Engineer: An exposed strand edge needs hydrogen-bond partners, while the greasy side chains around it need shelter from water. How can a 72-residue minibinder supply both to the OBG-type G domain-containing protein from Echinostomatoidea?

Target: MPGLITGAAEHNKGLGAQFLSLVADCRLLAYVVDVGTLWLSGEAHPNITDRATWLKDQIIQQLAMLQHELGTFDSKLTDRRRCLVVGSKMDLVVPYMNDSNGRHNLWSTVQKAINKATLDMGLLDATNLDRVLLISARRGDNIDALVRCIQQHVRDICKMSNDESS

Starting binder: SAAREALRRALRSLLLSPDRSVVLIIRISDDDDESSSSSSSSSSDDGGGVSIHPPRFGSVSVLIITLSDEER

The predicted pose of the binder on its target:
């Protein structure tokens, strides 16, 4: 049975060279943006609509920074167009899961903001917004959906490699 | 499945850490490679080994998740 190997990289430490050799076969990227912390930092905005627009702009800035750092790190990574976009720390946005009205309103609000940011960056098109996921690792919210999304993409990539000869 | 549970555990652990913006890089390797980690990929594997390295470096953390051919 195959294993899953994970590693950390950084662009200002000597360990980067070892990590770069693992990056050479990248098939799928997941850009993870801490939307929970960003949401909290916008609490001074007077209404939800203004806060959501501001959040979208903050997410765009974070995605642009990630894409730039990856391009500096390995330009082949940014030439691939297969990616996921993940908004993390939703426990900071929806602190109580029992309030279905509150949870739906803010969860949907953040989902729309990260969707718009993703589209504006050109990372995904409108037919692939199911690859834009919100999660909370602290509570386990939506982690199963992220796992399924990753596994589905891996299956699709492996199928294309195998099916080209049949 | 063991592979799914291992990935779930790895993702939850990695994404719980102190957050800067993070990139997860997912790659697929052939099990026949002589990877330095000497994965136990040859004989009857136990169905889902996962290696985790904590993301501790830099202003941007890049995390690599390597899946083997068996995930096809």
């Amino acid at each position: 049975m195959p294993g899953l190997i994970t590693g950390a990289a950084e662009h200002n430490k000597g360990l980067g060279a070892q990590f770069l050799s693992l990056v050479a076969d990248c098939r799928l990227l997941a850009y993870v943006v801490d939307v929970g912390t960003l949401w909290l930092s916008g609490e001074a905005h007077p209404n939800i609509t203004d806060r959501a627009t501001w959040l979208k702009d903050q997410i765009i800035q974070q995605l642009a920074m990630l894409q730039h750092e990856l391009g500096t790190f390995d330009s082949k990574l940014t030439d691939r167009r297969r990616c996921l976009v993940v908004g993390s720390k939703m426990d900071l946005v929806v602190p109580y899961m029992n309030d279905s009205n509150g949870r739906h309103n803010l969860w949907s609000t953040v989902q729309k903001a990260i969707n718009k940011a993703t589209l504006d960056m050109g990372l995904l098109d409108a037919t692939n917004l199911d690859r834009v996921l919100l999660i909370s690792a602290r509570r386990g919210d939506n982690i199963d959906a992220l796992v399924r999304c990753i596994q589905q993409h891996v299956r699709d990539i492996c199928k294309m490699s195998n099916d080209e000869s049949s | 499945s063991a592979a799914r549970e291992a990935l779930r555990r790895a993702l939850r652990s990695l994404l719980l850490s102190p957050d800067r913006s993070v990139v997860l890089i997912i790659r697929i390797s052939d099990d026949d490679d002589e990877s330095s980690s000497s994965s136990s990929s040859s004989s009857s594997d136990d169905g889902g080994g996962v290696s985790i390295h904590p993301p501790r470096f830099g202003s941007v953390s890049v995390l690599i998740i390597t899946l083997s051919d068996e995930e096809r």

Analyst: This binder pairs its first strand with that edge and packs a helix alongside. All effects on binding are estimated from computed structures, with neither tested experimentally. Each step mutates the incumbent, the best binder so far.

Engineer: Leu24→Phe + Arg72→Leu would impair recognition. True?

Analyst: Not true; predicted recognition stays steady, so the incumbent remains. In a shifted pose, first-strand residue 24 keeps its backbone bond to target Ala30 but loses target Val32. The binder's last residue trades target Cys158 for Gln151.

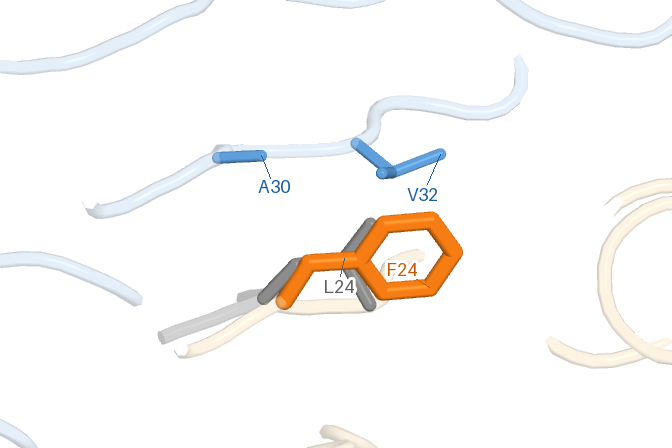
Leu24→Phe beside target Ala30 and Val32, with the old side chain gray, the new orange and target residues blue. Each close-up shows one of several predicted models, with close polar atoms joined by dashes; the text counts only contacts that most of the models share.

Engineer: Does Val22→Glu help or hurt?

Analyst: Neither, by prediction, and it is dropped. This strand position keeps its backbone bond to target Val32 and adds packing there, but the pose shifts, trading contacts elsewhere.

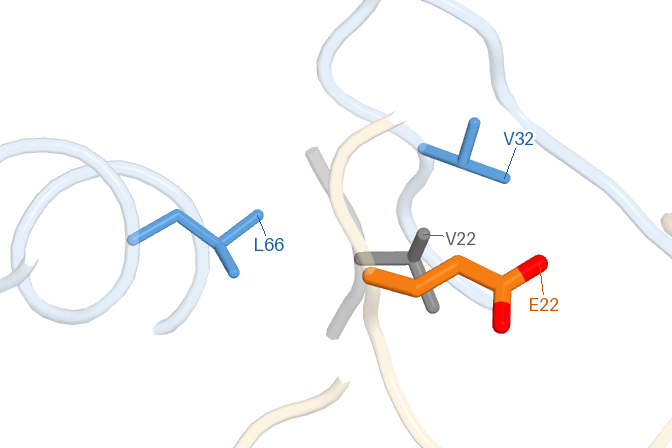
Val22→Glu beside target Val32 and Leu66.

Engineer: Should I prioritize Arg8→Trp + Arg72→Asn?

Analyst: No particular reason; modeled binding is about unchanged. The binder's helix exchanges a salt bridge to target Asp144 for packing against Ile143, Asp144 and Val147, perhaps an even trade. Binder Asn72 only grazes target Cys158.

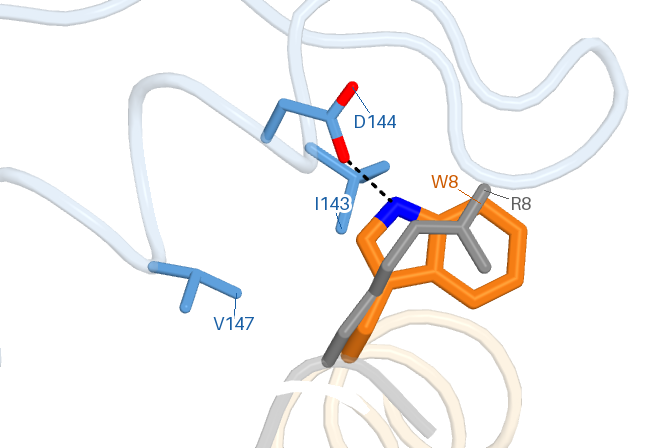
Arg8→Trp beside target Ile143, Asp144 and Val147.

Engineer: What would you expect Val22→Gly + Ile28→Leu to do to binding?

Analyst: Probably strengthen it, making this the incumbent. Glycine retains the backbone bond to target Val32, while leucine keeps target Arg27 and Cys158 but loses Val154 and Ile157. The pose shifts, and binder Pro18 and Ser21 gain hydrogen bonds to target Lys89 and Asp34, respectively. The strand may seat better, though neither mutation can be credited alone.

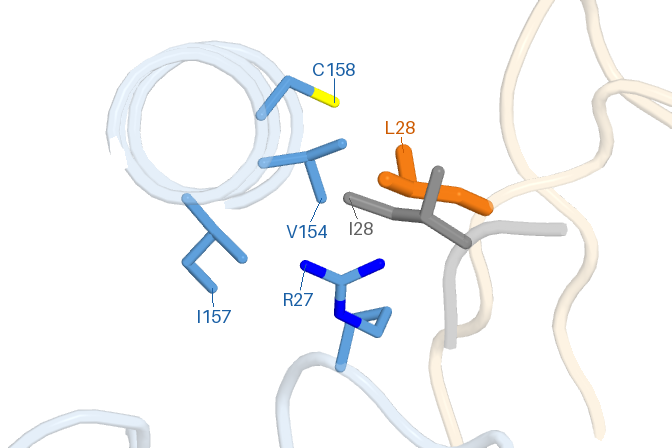
Ile28→Leu beside target Arg27, Val154, Ile157 and Cys158.

Engineer: Leu24→Phe alone would now impair recognition. True?

Analyst: True, predicted recognition suffers, and leucine stays. It packs against target Ala30 and Val32, whereas the variant cannot be placed reliably, leaving the cause uncertain.

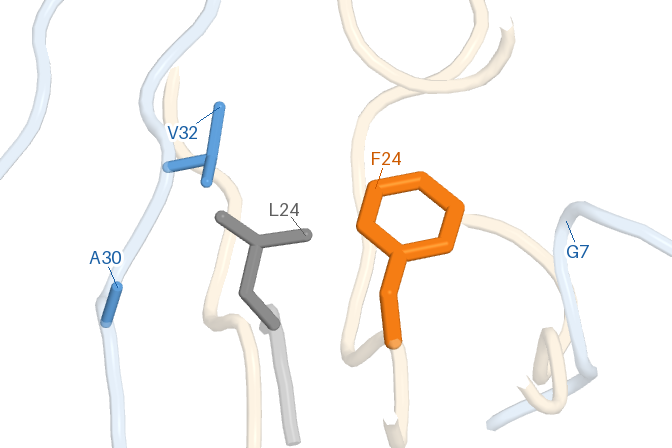
Leu24→Phe laid onto the earlier pose, beside target Gly7, Ala30 and Val32.

Engineer: Does Ile65→Leu + Leu67→Lys help or hurt?

Analyst: Neither, in the models, so the incumbent stands. As the pose shifts, binder residue 65 leaves target Leu4 and Phe19, and residue 67 leaves target Met65 and Leu66. Those third-strand contacts seem dispensable.

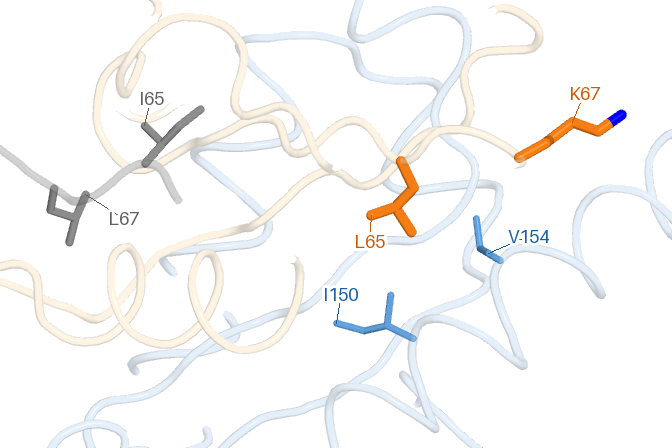
Ile65→Leu + Leu67→Lys near target Ile150 and Val154, with the old binder laid onto the new pose.

Engineer: Should I prioritize Gly48→Ala + Ile64→Val?

Analyst: No, deprioritize it; predicted binding falls. Neither the loop position nor the strand position holds a steady target contact before or after, so the contacts do not explain this.

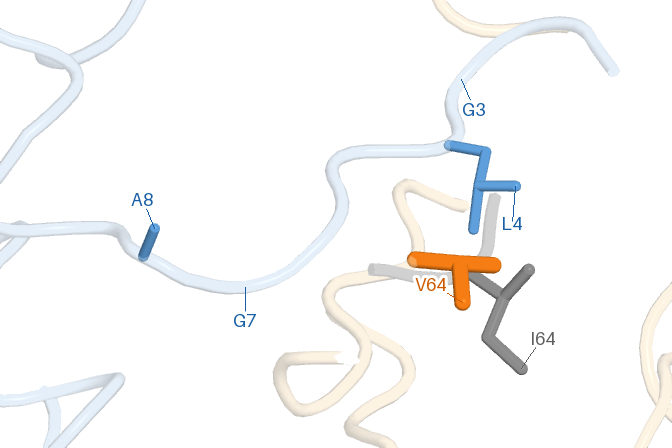
Ile64→Val with target Gly3, Leu4, Gly7 and Ala8.

Engineer: What should Leu7→Trp do to binding?

Analyst: Probably weaken it. This helix position keeps target Val147 and adds Ile150, but the pose moves and binder Arg4 loses its packing against target Val147. The bulky ring may displace the helix.

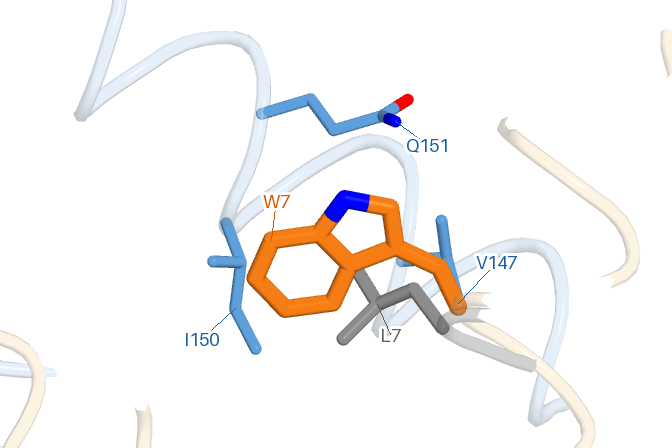
Leu7→Trp beside target Val147, Ile150 and Gln151.

Engineer: Pro55→Asp + Phe57→Ile would impair recognition. True?

Analyst: Not true; predicted recognition improves, and both carry forward. Neither second-strand position has a steady contact beforehand. In the new pose, isoleucine packs against target Leu70 and Phe73, while aspartate brushes Leu15 and Phe19. Binder Arg20 also gains a backbone bond to target Asp34. Covering hydrophobic surface plausibly helps, though the mutations are not separated.

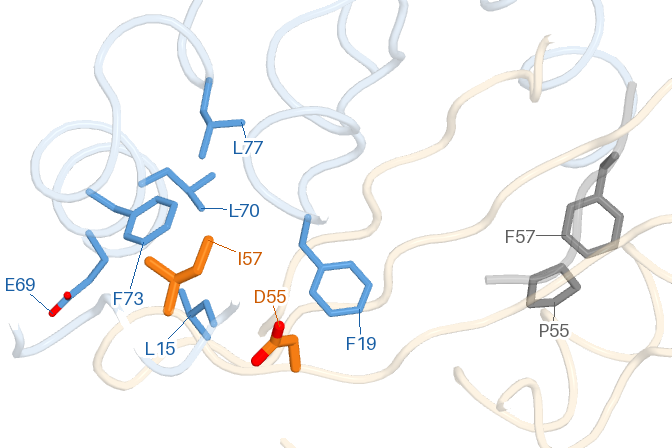
Pro55→Asp + Phe57→Ile near target Leu15, Phe19, Leu70 and Phe73, with the old binder laid onto the new pose.

Engineer: Does Leu16→Met + Arg56→Gly help or hurt?

Analyst: It hurts predicted binding. Helix residue 16 keeps target Ala137 but loses Arg138, and residue 56 gives up a faint touch on target Leu15. The pose shifts, breaking binder Arg20's backbone bond. Glycine may also loosen the second strand.

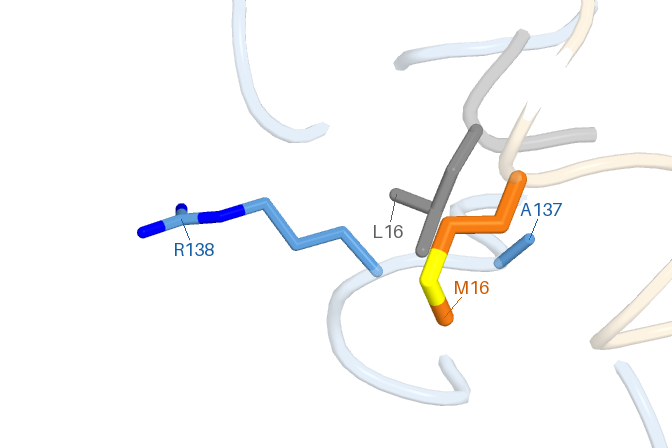
Leu16→Met beside target Ala137 and Arg138.

Engineer: Should I prioritize Arg20→Pro?

Analyst: Yes; computed binding rises, giving a new incumbent. This loop residue goes from a backbone bond with target Asp34 to a glancing contact, but binder Val23 and Arg27 gain packing against target Tyr31 and Asp25, respectively. Proline's restricted backbone may steady the entry into the first strand.

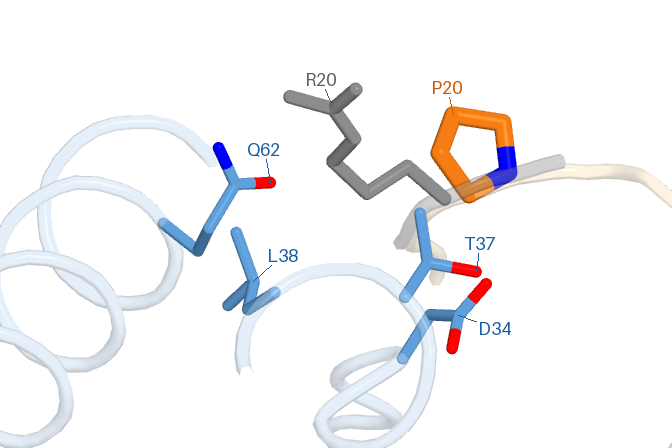
Arg20→Pro near target Asp34, Thr37, Leu38 and Gln62.

Engineer: What do you expect from Val23→Leu + Asp30→Arg?

Analyst: Probably weaker binding. Leucine adds target Leu66 to contacts with Leu29, Tyr31 and Leu70, but binder Leu24 loses target Val32, and binder Ile64 loses target Leu22. Loop residue 30 has no lasting contact either way. Extra bulk might disturb neighboring packing.

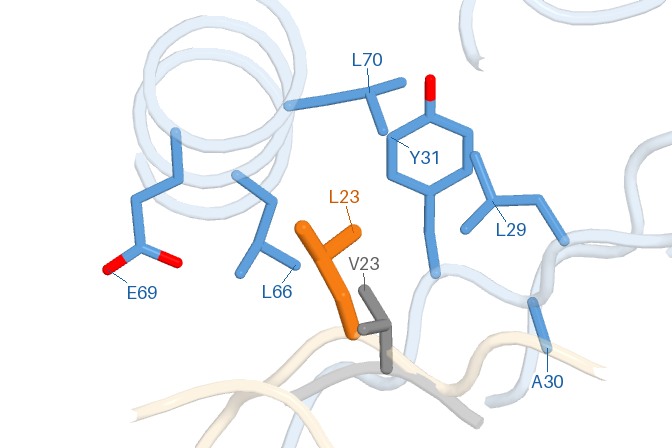
Val23→Leu among target Leu29, Tyr31, Leu66 and Leu70.

Engineer: Gly22→Val + Leu24→Phe + Ile64→Thr would impair recognition. True?

Analyst: True, and the predicted loss is large. Valine gains packing on target Val32 as residue 24 loses it, and binder Val23 loses target Tyr31. Threonine still meets target Leu22, but is more polar. Valine and phenylalanine share a strand face and may compete for room, although the blame cannot be apportioned.

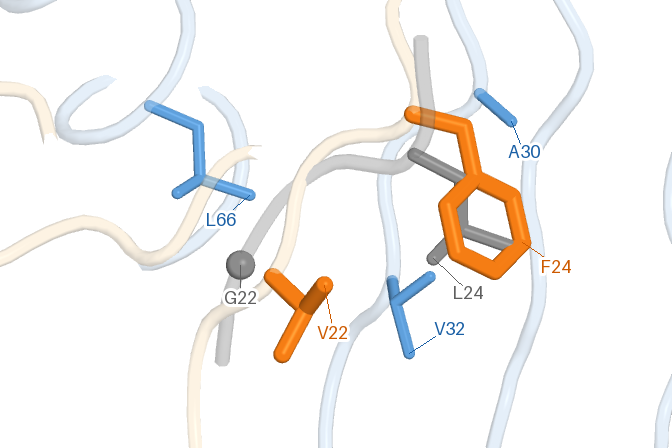
Gly22→Val + Leu24→Phe beside target Ala30, Val32 and Leu66.

Engineer: Does Leu24→Phe + Asp30→Arg + Asp55→Gly help or hurt?

Analyst: It helps, by prediction, and all three join the incumbent. Phenylalanine here preserves leucine's contacts with target Ala30 and Val32. Binder residue 30 still lacks a steady partner, and Gly55 newly skims target Phe19. Since phenylalanine alone hurts in an earlier design, its surroundings or the accompanying mutations probably matter; the contacts do not settle which.

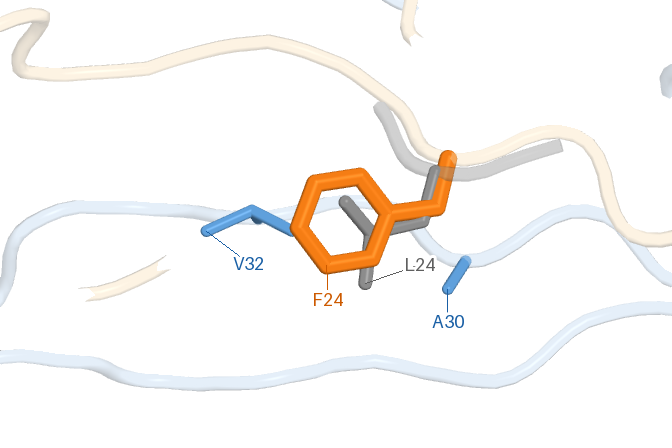
Leu24→Phe beside target Ala30 and Val32.

Engineer: Should I prioritize Pro20→Arg + Leu67→Arg?

Analyst: No; predicted binding falls sharply. In this incumbent, proline has a backbone bond to target Asp34, which arginine loses. Binder residue 67 loses its light contact with target Ile150 and Val154, and binder Arg4 nears the like-charged target Arg148. The result fits proline's earlier benefit, though both mutations may contribute.

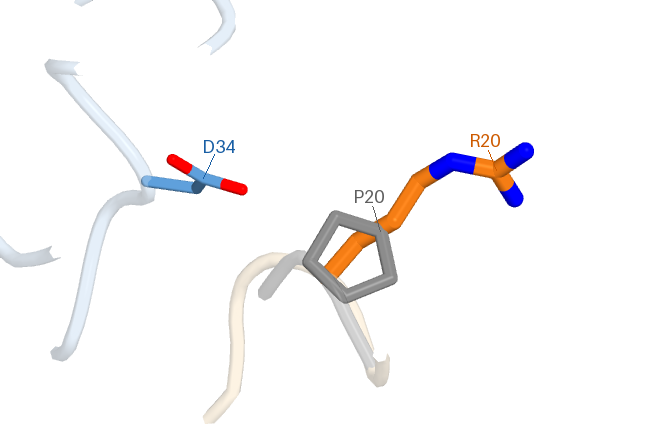
Pro20→Arg beside target Asp34.

Engineer: What would Val23→Leu + Glu34→Pro + Arg72→Leu do to binding?

Analyst: Probably nothing, so the incumbent stays. Binder residue 23 loses target Leu29, while the loop proline gains target Gln18 and the terminal leucine settles against target Arg155. These changes may cancel.

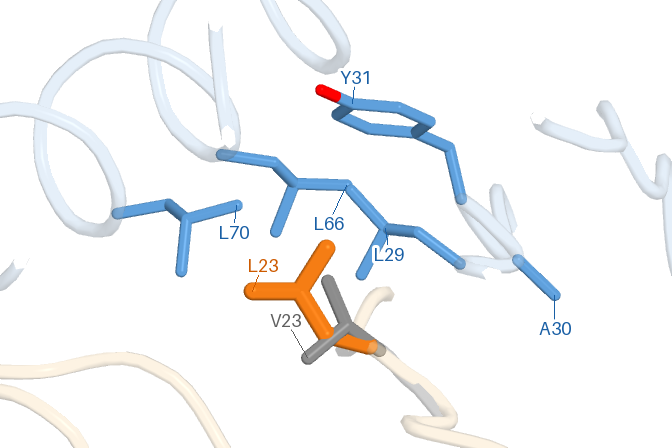
Val23→Leu among target Leu29, Tyr31, Leu66 and Leu70.

Engineer: Leu11→Phe would impair recognition. True?

Analyst: True, according to the models. This helix leucine reaches target Leu146, Val147 and Ile150, whereas phenylalanine keeps only Leu146. Binder Leu15 also loses target Val32, suggesting that the rigid ring fits poorly.

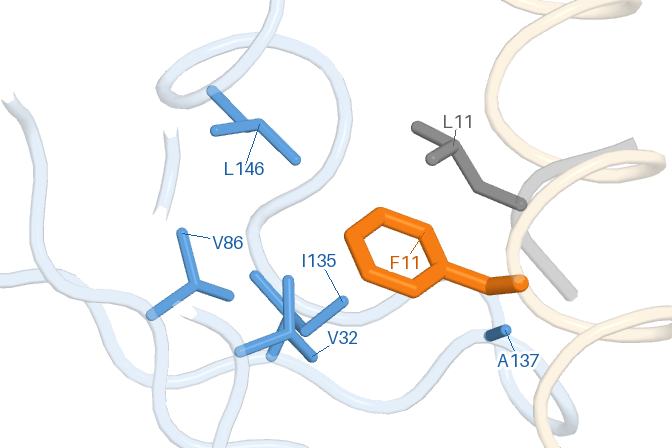
Leu11→Phe near target Val32, Ile135 and Leu146, with the old binder laid onto the new pose.

Engineer: Which design is best overall?

Analyst: The one carrying Arg20→Pro + Val22→Gly + Leu24→Phe + Ile28→Leu + Asp30→Arg + Pro55→Gly + Phe57→Ile. It is predicted to bind far better than the start, with a confidently modeled interface.

Final binder: SAAREALRRALRSLLLSPDPSGVFIIRLSRDDDESSSSSSSSSSDDGGGVSIHPGRIGSVSVLIITLSDEER

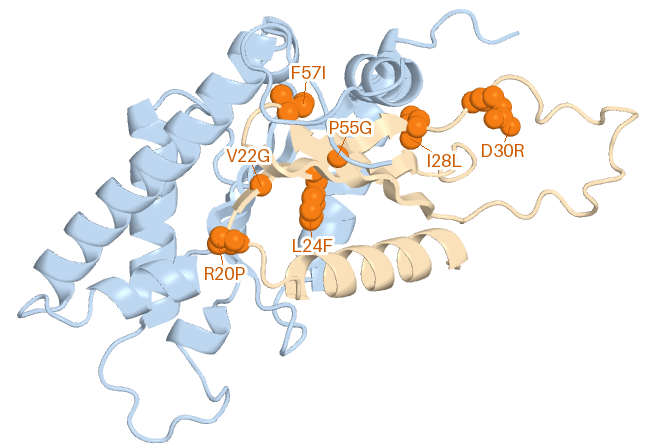
The final complex, with the target pale blue, the binder pale orange and side chains differing from the start as orange spheres.

Engineer: What does this target want from a binder?

Analyst: The predictions favor backbone pairing from binder positions 20, 22, 24 and 26 along the target's Arg27 to Asp34 stretch. Proline suits position 20, and glycine at 22 accompanies improvement. Hydrophobic side chains fill positions 23 to 26, with phenylalanine at 24 depending on context. Binder Ile57 covers target Phe19, Val23, Leu70 and Phe73, with binder Val60, Val62 and Ile64 adding nonpolar contact.

On the binder's helix, the models favor leucines at 7, 11, 15 and 16, while binder Arg8 and the strand's Arg27 form salt bridges with target Asp144 and Asp25. They argue against bulky aromatics at binder positions 7 and 11, arginine at 20, and the combination of Val22, Phe24 and Thr64.